# Nanobody substitutions at the loop-rich face of a DUF952 protein

The nanobody covered a surface made largely of loops, bordered by helix and strand residues, on a DUF952 domain-containing protein from Saccharomycetales. This surface offered both nonpolar side chains and exposed backbone groups.

Target sequence: MVLYKILNEAPAEAAKDGSVPASTVLPLTPLDAKDGFIHLSTGDQLEGTLNAFFSDSTSVVLLYIDAPNSKESPILEGKTGNRPDSIIKWDWVESRKTYFAHIYGNLTNGDITKVVSITKSGARWENLDL

Starting nanobody: QVQLVESGGGLVQPRGSLRLSCAASGFTFDGYITSWYRQAPGKEREMVSTIVIKTGITNYSDSVKGRFTISRDNAKNTVYLHMNSLKPEDTAVYYCNANAAGRNPWGQGTQVTVSS

Backbone model:
Amino acid sequence: MVLYKILNEAPAEAAKDGSVPASTVLPLTPLDAKDGFIHLSTGDQLEGTLNAFFSDSTSVVLLYIDAPNSKESPILEGKTGNRPDSIIKWDWVESRKTYFAHIYGNLTNGDITKVVSITKSGARWENLDL
Amino acid sequence: QVQLVESGGGLVQPRGSLRLSCAASGFTFDGYITSWYRQAPGKEREMVSTIVIKTGITNYSDSVKGRFTISRDNAKNTVYLHMNSLKPEDTAVYYCNANAAGRNPWGQGTQVTVSS
């Protein structure tokens, strides 16, 4: 399945033009460092997360991350992408009343399949072209 | 000012054991993802083990799972890699990395050589 990391801007470490080694570690955001894991979203969770936490932004960057797909349990474990350096766990988020994927460990350039900028079309994030 | 210093590398026999240390100065680990990476000649640097300091959650590459253990001593501001059942394939320079917002320091590396 595809999971998404939302950033205000793409760090140099995320470049997919062949100039960055696959093992290059991406810097943590302040929130991820504070919480002790990297926050990810599913495609269905993006609009809600963007409106809750990125409402003041007119554009964001999405990092596309391949992850194991398990539809059998709300609590899943796996590893990131084609270079699985870190554990993905699905944790219950009480404020959202659902499970969100979190990376417990580093995200590397090789874990990212695609980098896309998206822009807010109006007053709200909606109709996302994923 | 912010530094990671690895130690504990050396020459070891196959099936032997070593403990690597990664000591932090200028910061504390508590808010970091701390990892051991290694790089053998002619190969890309690869992840060996990771610990999320805040939660204690660990991960290991498949090549070392069951043989290596990452641990921490917060009082000494130090992370360890306990290596058991060493193989010639484990020969590499081992690097410590700590990742936090705005900072991603690396140590200088310590050589581990496994030879008969």
């Amino acid at each position: 399945m595809v999971l998404y990391k939302i950033l205000n801007e793409a760090p140099a470490e995320a470049a997919k033009d062949g100039s960055v080694p696959a093992s290059t570690v991406l810097p943590l955001t302040p929130l991820d460092a504070k919480d002790g894991f990297i926050h990810l979203s599913t495609g269905d969770q993006l609009e809600g997360t963007l409106n809750a936490f990125f409402s003041d932004s007119t554009s964001v960057v999405l990092l596309y991350i391949d992850a194991p797909n398990s539809k059998e349990s709300p609590i899943l474990e796996g590893k990131t992408g084609n270079r699985p350096d870190s554990i993905i766990k699905w944790d219950w988020v009480e404020s959202r009343k659902t499970y969100f994927a979190h990376i417990y460990g580093n995200l590397t350039n090789g874990d990212i399949t695609k980098v896309v900028s998206i822009t807010k079309s109006g007053a709200r994030w909606e109709n996302l072209d994923l | 000012q912010v530094q990671l210093v690895e130690s504990g590398g050396g020459l070891v026999q196959p099936r032997g054991s070593l403990r690597l240390s990664c000591a932090a100065s200028g910061f504390t680990f508590d808010g970091y993802i701390t990892s051991w990476y290694r790089q053998a000649p002619g190969k890309e640097r690869e992840m060996v083990s990771t610990i999320v300091i805040k939660t204690g959650i660990t991960n290991y590459s498949d090549s070392v799972k069951g043989r290596f253990t990452i641990s921490r001593d917060n009082a000494k501001n130090t992370v360890y890699l306990h290596m058991n059942s060493l193989k010639p394939e484990d020969t590499a320079v081992y690097y410590c990395n700590a990742n936090a917002a705005g900072r991603n320091p690396w140590g200088q590396g310590t050589q581990v050589t496994v030879s008969s």

Nothing here was measured: the structures were predicted, and each effect on binding was judged from how a structure prediction model rated the interface. Residues are numbered sequentially along each chain, without an antibody numbering scheme.

In the starting model, CDR3 lay along the target segment from Val25 to Pro30, and CDR1 reached target Leu28, Gly105 and Asn106. CDR2 spanned target Lys34 to Gly36, Tyr104 and the stretch from Asp85 to Lys89, while the framework added further contacts. Each mutant was made from, and compared with, the best design so far, called the template.

## CDR2 and the target backbone

Thr50Asn, in CDR2, improved predicted binding. Threonine had only grazed target Asp85, Gly105 and Asn106, whereas asparagine hydrogen-bonded to the Asp85 backbone, probably because its amide reached farther than the hydroxyl. Binder Asn59 also gained packing on target Asp85 and a bond to the Tyr104 backbone, and binder Thr55 settled against Tyr104. The framework's salt bridges to target Lys79 and Arg83 were lost, as was the bond from binder Asn99 to the target Leu28 backbone. This mutant became the template.

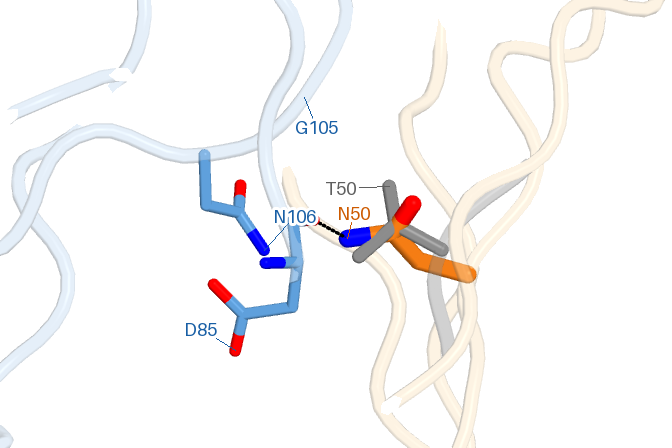
Thr50Asn is shown near target Asp85, Gly105 and Asn106, with the old side chain in gray, the new one in orange and target residues in blue. Here and below, any dashes link polar atoms that lie close in one sampled model; the discussion ignores those that don't recur across predictions.

Farther along CDR2, Thr55Asn was computed to be favorable. Asparagine kept threonine's packing against target Tyr104 and added a hydrogen bond to the backbone of target Gly36. Glycine leaves its backbone relatively accessible, which plausibly suited the longer polar side chain. The substitution was carried forward.

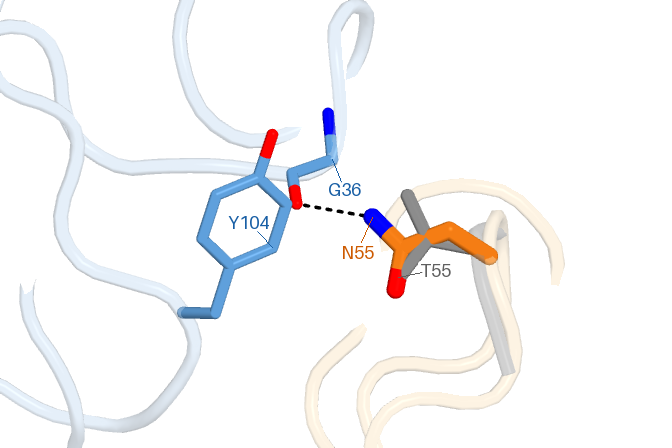
Thr55Asn is shown with target Gly36 and Tyr104.

## The CDR loops around target Leu28 and Lys34

Tyr32Phe + Lys54Ile + Asn99Ile, with one substitution in each CDR, greatly reduced predicted binding, and the mutant could not be placed reliably on the target. In the template, Tyr32 had no stable contact, but Lys54 bonded to the target Lys34 backbone and lay against Lys34 to Gly36. Binder Asn99 bonded to target Asn106 and the Leu26 backbone. Isoleucine side chains cannot form such bonds, a likely cause, although no single substitution was isolated.

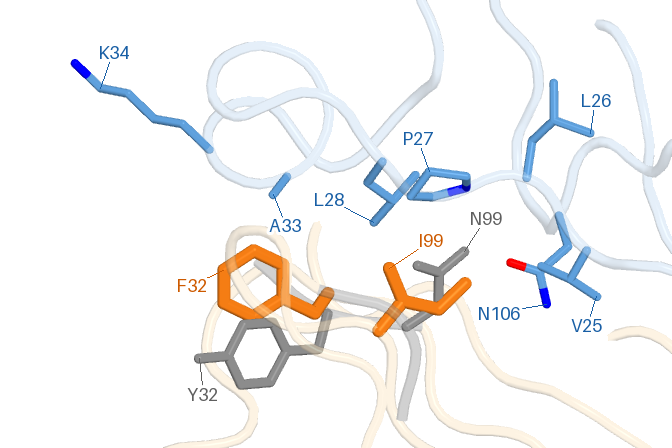
Asn99Ile and Tyr32Phe are overlaid on the template's pose, near target Val25 to Leu28, Ala33, Lys34 and Asn106.

Gly31Trp + Ile33His + Ala101Tyr, in CDR1 and CDR3, was computed to be strongly unfavorable and gave no dependable binding orientation. Binder Gly31 had skimmed target Leu28 and Ala33, binder Ile33 had rested on target Leu28, Gly105 and Asn106, and binder Ala101 had met target Pro30. The bulky rings may have crowded these sites, but their separate effects were unknown.

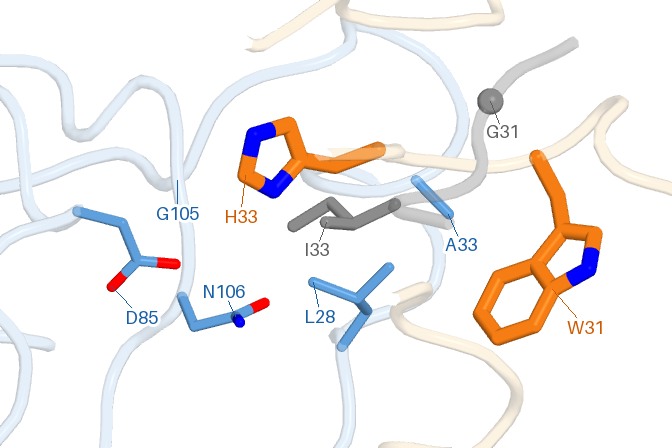
Ile33His and Gly31Trp are shown with target Leu28, Ala33, Asp85, Gly105 and Asn106.

With Ala100Thr in CDR3, predicted binding was reduced. Both residues made only marginal contact with target Leu28, so the contacts did not explain the decline.

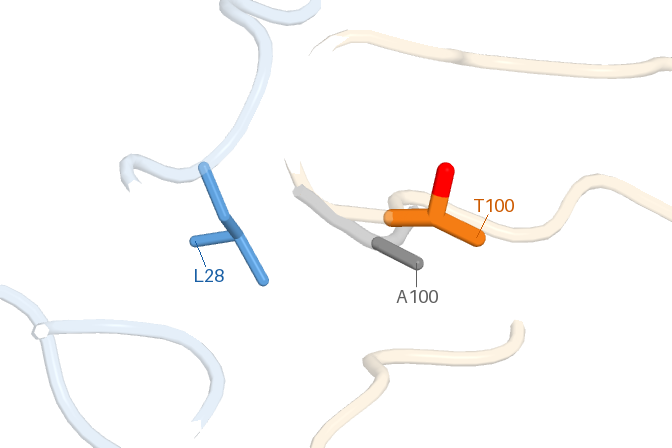
Ala100Thr is shown beside target Leu28.

Asn50Thr + Ala100Thr + Gly102Asp, spanning CDR2 and CDR3, was computed to be unfavorable. Restoring Thr50 removed the bond to the target Asp85 backbone, Thr100 still only brushed target Leu28, and Asp102 found no consistent partner. Binder Asn99 gained packing on target Val25, while binder Ala101 lost its contact with target Pro30. The result agreed with the earlier single substitutions at positions 50 and 100 and left the role of Asp102 open.

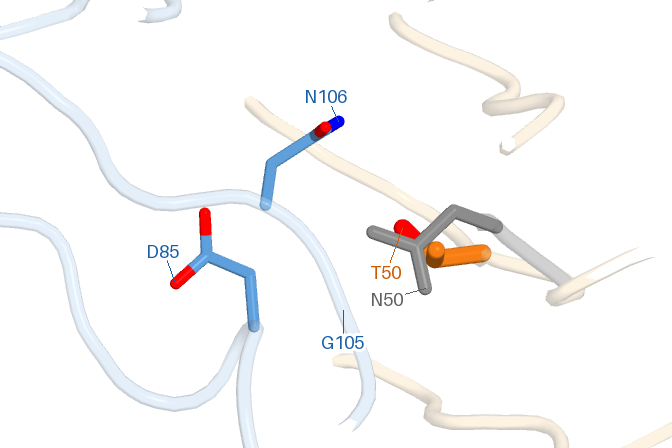
Asn50Thr is shown with target Asp85, Gly105 and Asn106.

In CDR1, Gly31Asn sharply reduced predicted binding. The new side chain packed against target Ala33, which glycine had scarcely reached, but the nanobody shifted on the target. This template's loop may have been unable to accommodate asparagine without disturbing the wider fit.

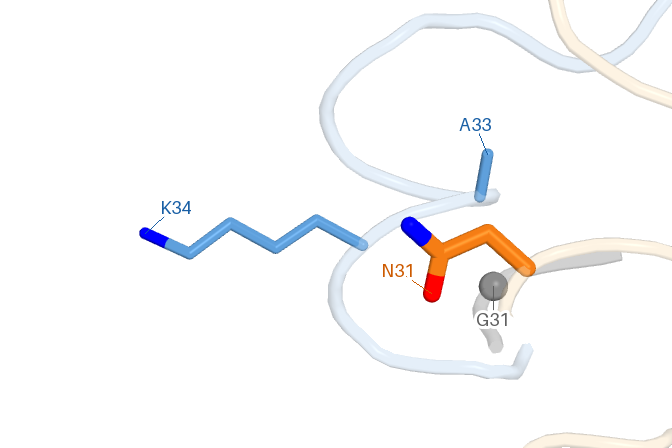
Gly31Asn is shown next to target Ala33 and Lys34.

Ile33Phe + Asn55Leu + Ala101Val, spread across the CDRs, was computed to be highly unfavorable, and its placement was uncertain. Leucine could not reproduce the bond from binder Asn55 to the target Gly36 backbone. Phenylalanine and valine also added bulk where binder Ile33 and Ala101 already fitted against target Leu28 and Pro30, respectively. Either the lost bond or crowding could have been responsible.

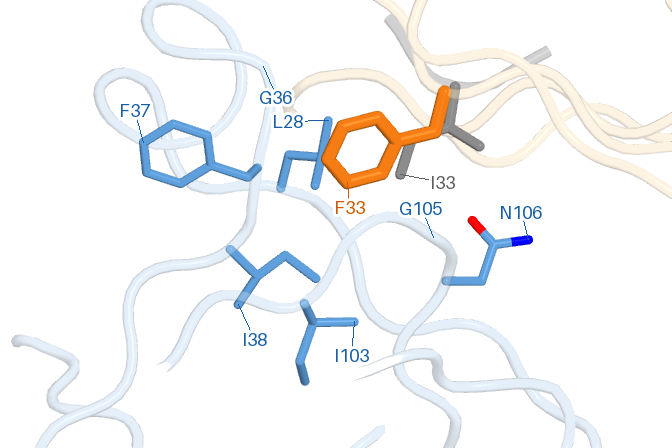
Ile33Phe is shown among target Leu28, Gly36 to Ile38, Ile103, Gly105 and Asn106.

Phe29Ser + Gly31Asn + Ala100Thr, in CDR1 and CDR3, greatly improved predicted binding. Binder Asn31 now packed against target Ala33 and Lys34, and binder Thr100 lightly touched target Pro27 and Leu28. Binder position 29 had no lasting target contact before or after.

Gly31Asn and Ala100Thr had each been computed to be unfavorable alone, so the surrounding sequence appeared to matter. Phenylalanine at position 29 commonly anchors CDR1 to the nanobody core, and serine may have freed the loop to seat Asn31. This remained an inference, because Phe29Ser was never tested separately. All three substitutions entered the template.

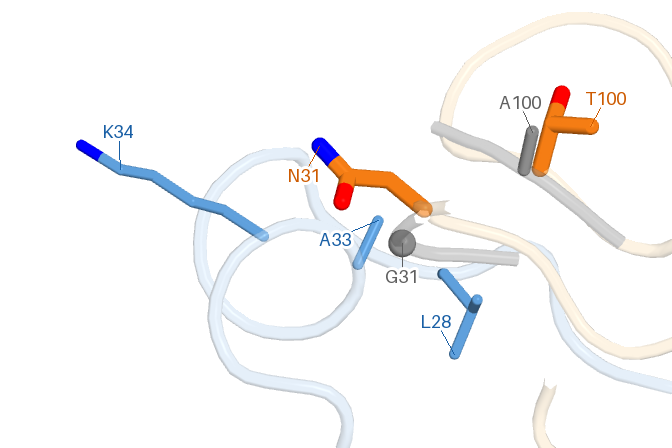
Gly31Asn and Ala100Thr are shown with target Leu28, Ala33 and Lys34.

## Target Asp85, Tyr104 and the neighboring loops

On this template, Asn50Thr greatly reduced predicted binding. The bond to the target Asp85 backbone disappeared, and binder Asn59 lost its packing on target Asp85 and Ser86 along with its bond to the Tyr104 backbone. A salt bridge between binder Asp62 and target Lys79, together with added packing on target Val25 and Pro27, did not compensate. Asn50 therefore seemed both to engage the target and to help position Asn59.

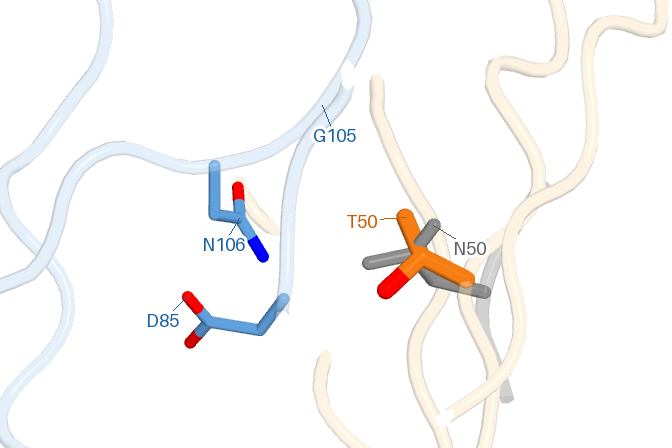
Asn50Thr is shown beside target Asp85, Gly105 and Asn106.

The CDR2 substitution Asn59Leu was computed to be unfavorable. Leucine retained the packing on target Asp85 and Ser86 and extended it to Ile87, but gave up the hydrogen bond to the target Tyr104 backbone. Since the side chains are similar in size, the amide was apparently worth more than the extra nonpolar contact.

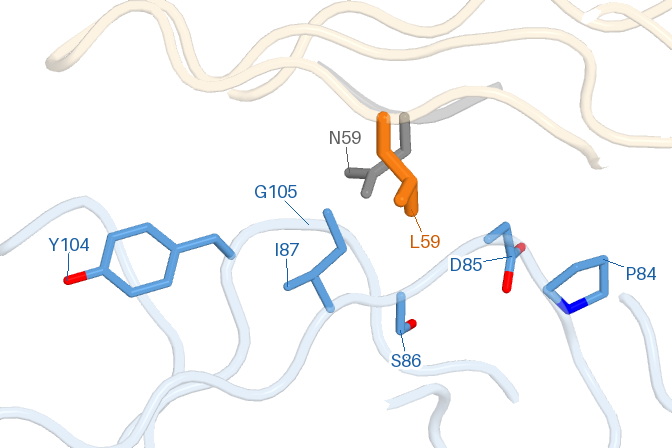
Asn59Leu is shown with target Pro84 to Ile87, Tyr104 and Gly105.

For Asn31Asp + Ile57Tyr + Asn104Asp, which altered every CDR, predicted binding was severely reduced, and no reliable complex emerged. Binder Asn31 had contacted target Ala33 and Lys34, binder Ile57 had lain against target Lys89 and Tyr104, and binder Asn104 had just reached target Pro27. Partial burial of the new negative charges or the larger tyrosine might have been costly, but these possibilities could not be separated.

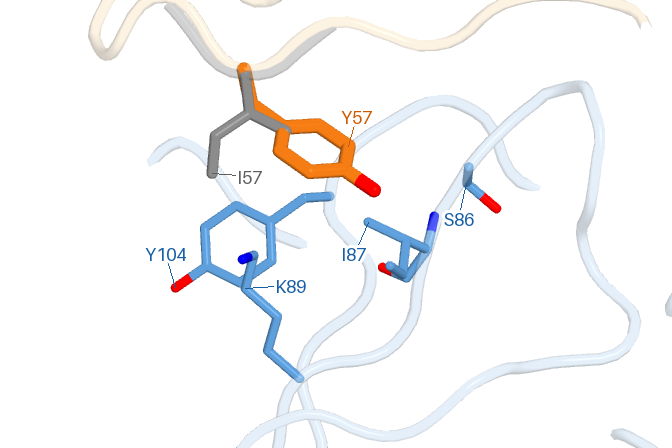
Ile57Tyr is overlaid on the template's pose, near target Ser86, Ile87, Lys89 and Tyr104.

Ile33Val + Ser35Asp + Asn99Pro, in CDR1 and CDR3, was computed to be strongly unfavorable, leaving the binding mode unresolved. All three original residues had contacted target Asn106, with Ser35 and Asn99 doing so through hydrogen bonds. Valine shortened a packing side chain, aspartate introduced charge, and proline removed the amide of a residue that also bonded to the target Leu26 and Leu28 backbone. Together they probably disrupted this cluster.

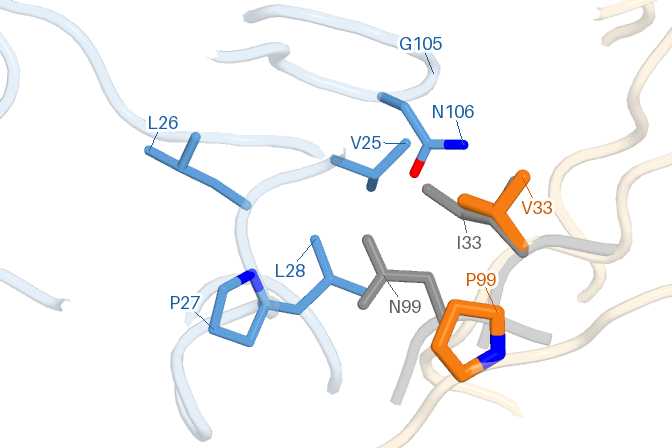
Asn99Pro and Ile33Val are overlaid on the template's pose, near target Val25 to Leu28, Gly105 and Asn106.

Asn50Ser + Ile57Phe + Asn104Phe, in CDR2 and CDR3, left predicted binding essentially unchanged. Serine lost the bond to the target Asp85 backbone, and framework Met47 lost its packing on that residue. Binder Phe57 preserved contact with target Lys89 and Tyr104, while binder Phe104 packed against target Val25 and Pro27. This added nonpolar contact may have offset the losses, although the combination could not establish that. The template was retained.

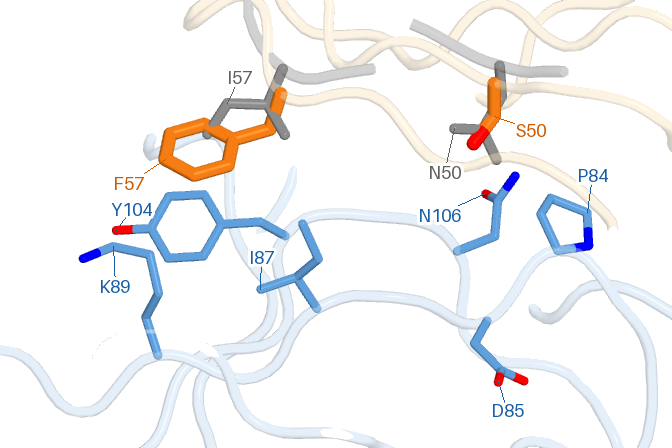
Ile57Phe and Asn50Ser are shown with target Pro84, Asp85, Ile87, Lys89, Tyr104 and Asn106.

Asn50Tyr reduced predicted binding. Tyrosine exchanged the bond to target Asp85 for packing on Ser86, Tyr104 and Gly105 and bonds to the Ile87 and Tyr104 backbone. CDR3 also gained bonds to the backbone of target Val25 and Leu28. However, binder Asn59 lost its contacts with target Asp85, Ser86 and Tyr104, suggesting that the ring had displaced a more useful arrangement.

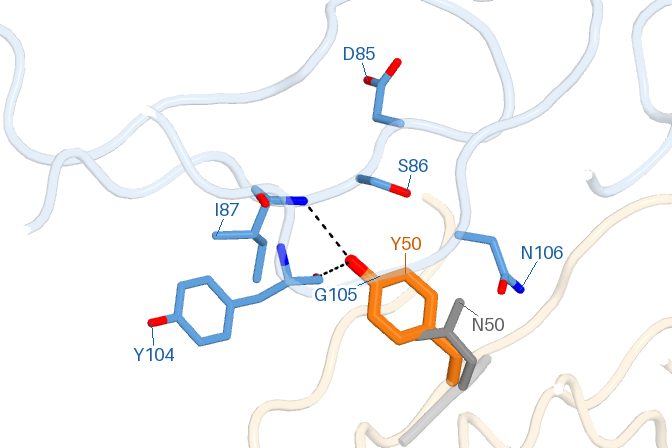
Asn50Tyr is shown with target Asp85 to Ile87 and Tyr104 to Asn106.

## The whole interface

The best design carried Phe29Ser + Gly31Asn + Thr50Asn + Thr55Asn + Ala100Thr. Its predicted binding was greatly improved over the start, and its interface was modelled with confidence.

Final nanobody: QVQLVESGGGLVQPRGSLRLSCAASGFTSDNYITSWYRQAPGKEREMVSNIVIKNGITNYSDSVKGRFTISRDNAKNTVYLHMNSLKPEDTAVYYCNANTAGRNPWGQGTQVTVSS

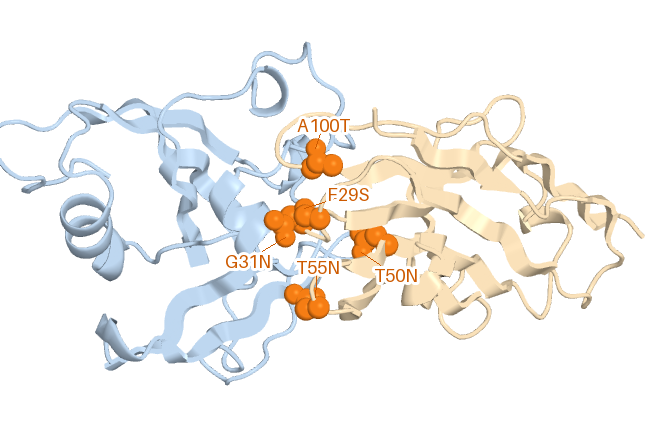
The final complex is shown with the target in pale blue, the binder in pale orange and the side chains that differ from the start as orange spheres.

The predictions favored compact amides able to reach the target's exposed backbone. The clearest evidence came from binder Asn50, Asn55 and Asn59, which bonded to target Asp85, Gly36 and Tyr104, respectively. Binder Ser35, Lys54 and Asn99 supplied further hydrogen bonds, and Ile33, Met47, Val52, Ile57 and Ala101 supplied nonpolar packing, although none of these was tested alone. Binder Asn31, against target Ala33 and Lys34, was favored only alongside Ser29 and Thr100.

The predictions disfavored threonine or tyrosine at binder position 50 and leucine at 59. They also disfavored combinations that removed the polar groups at 54, 55 or 99, enlarged 33 and 101, or introduced aspartate. Extra contacts and framework salt bridges did not reliably help, and the preferred design instead kept the CDR2 hydrogen bonds to the target backbone, surrounded by nonpolar side chains of modest size.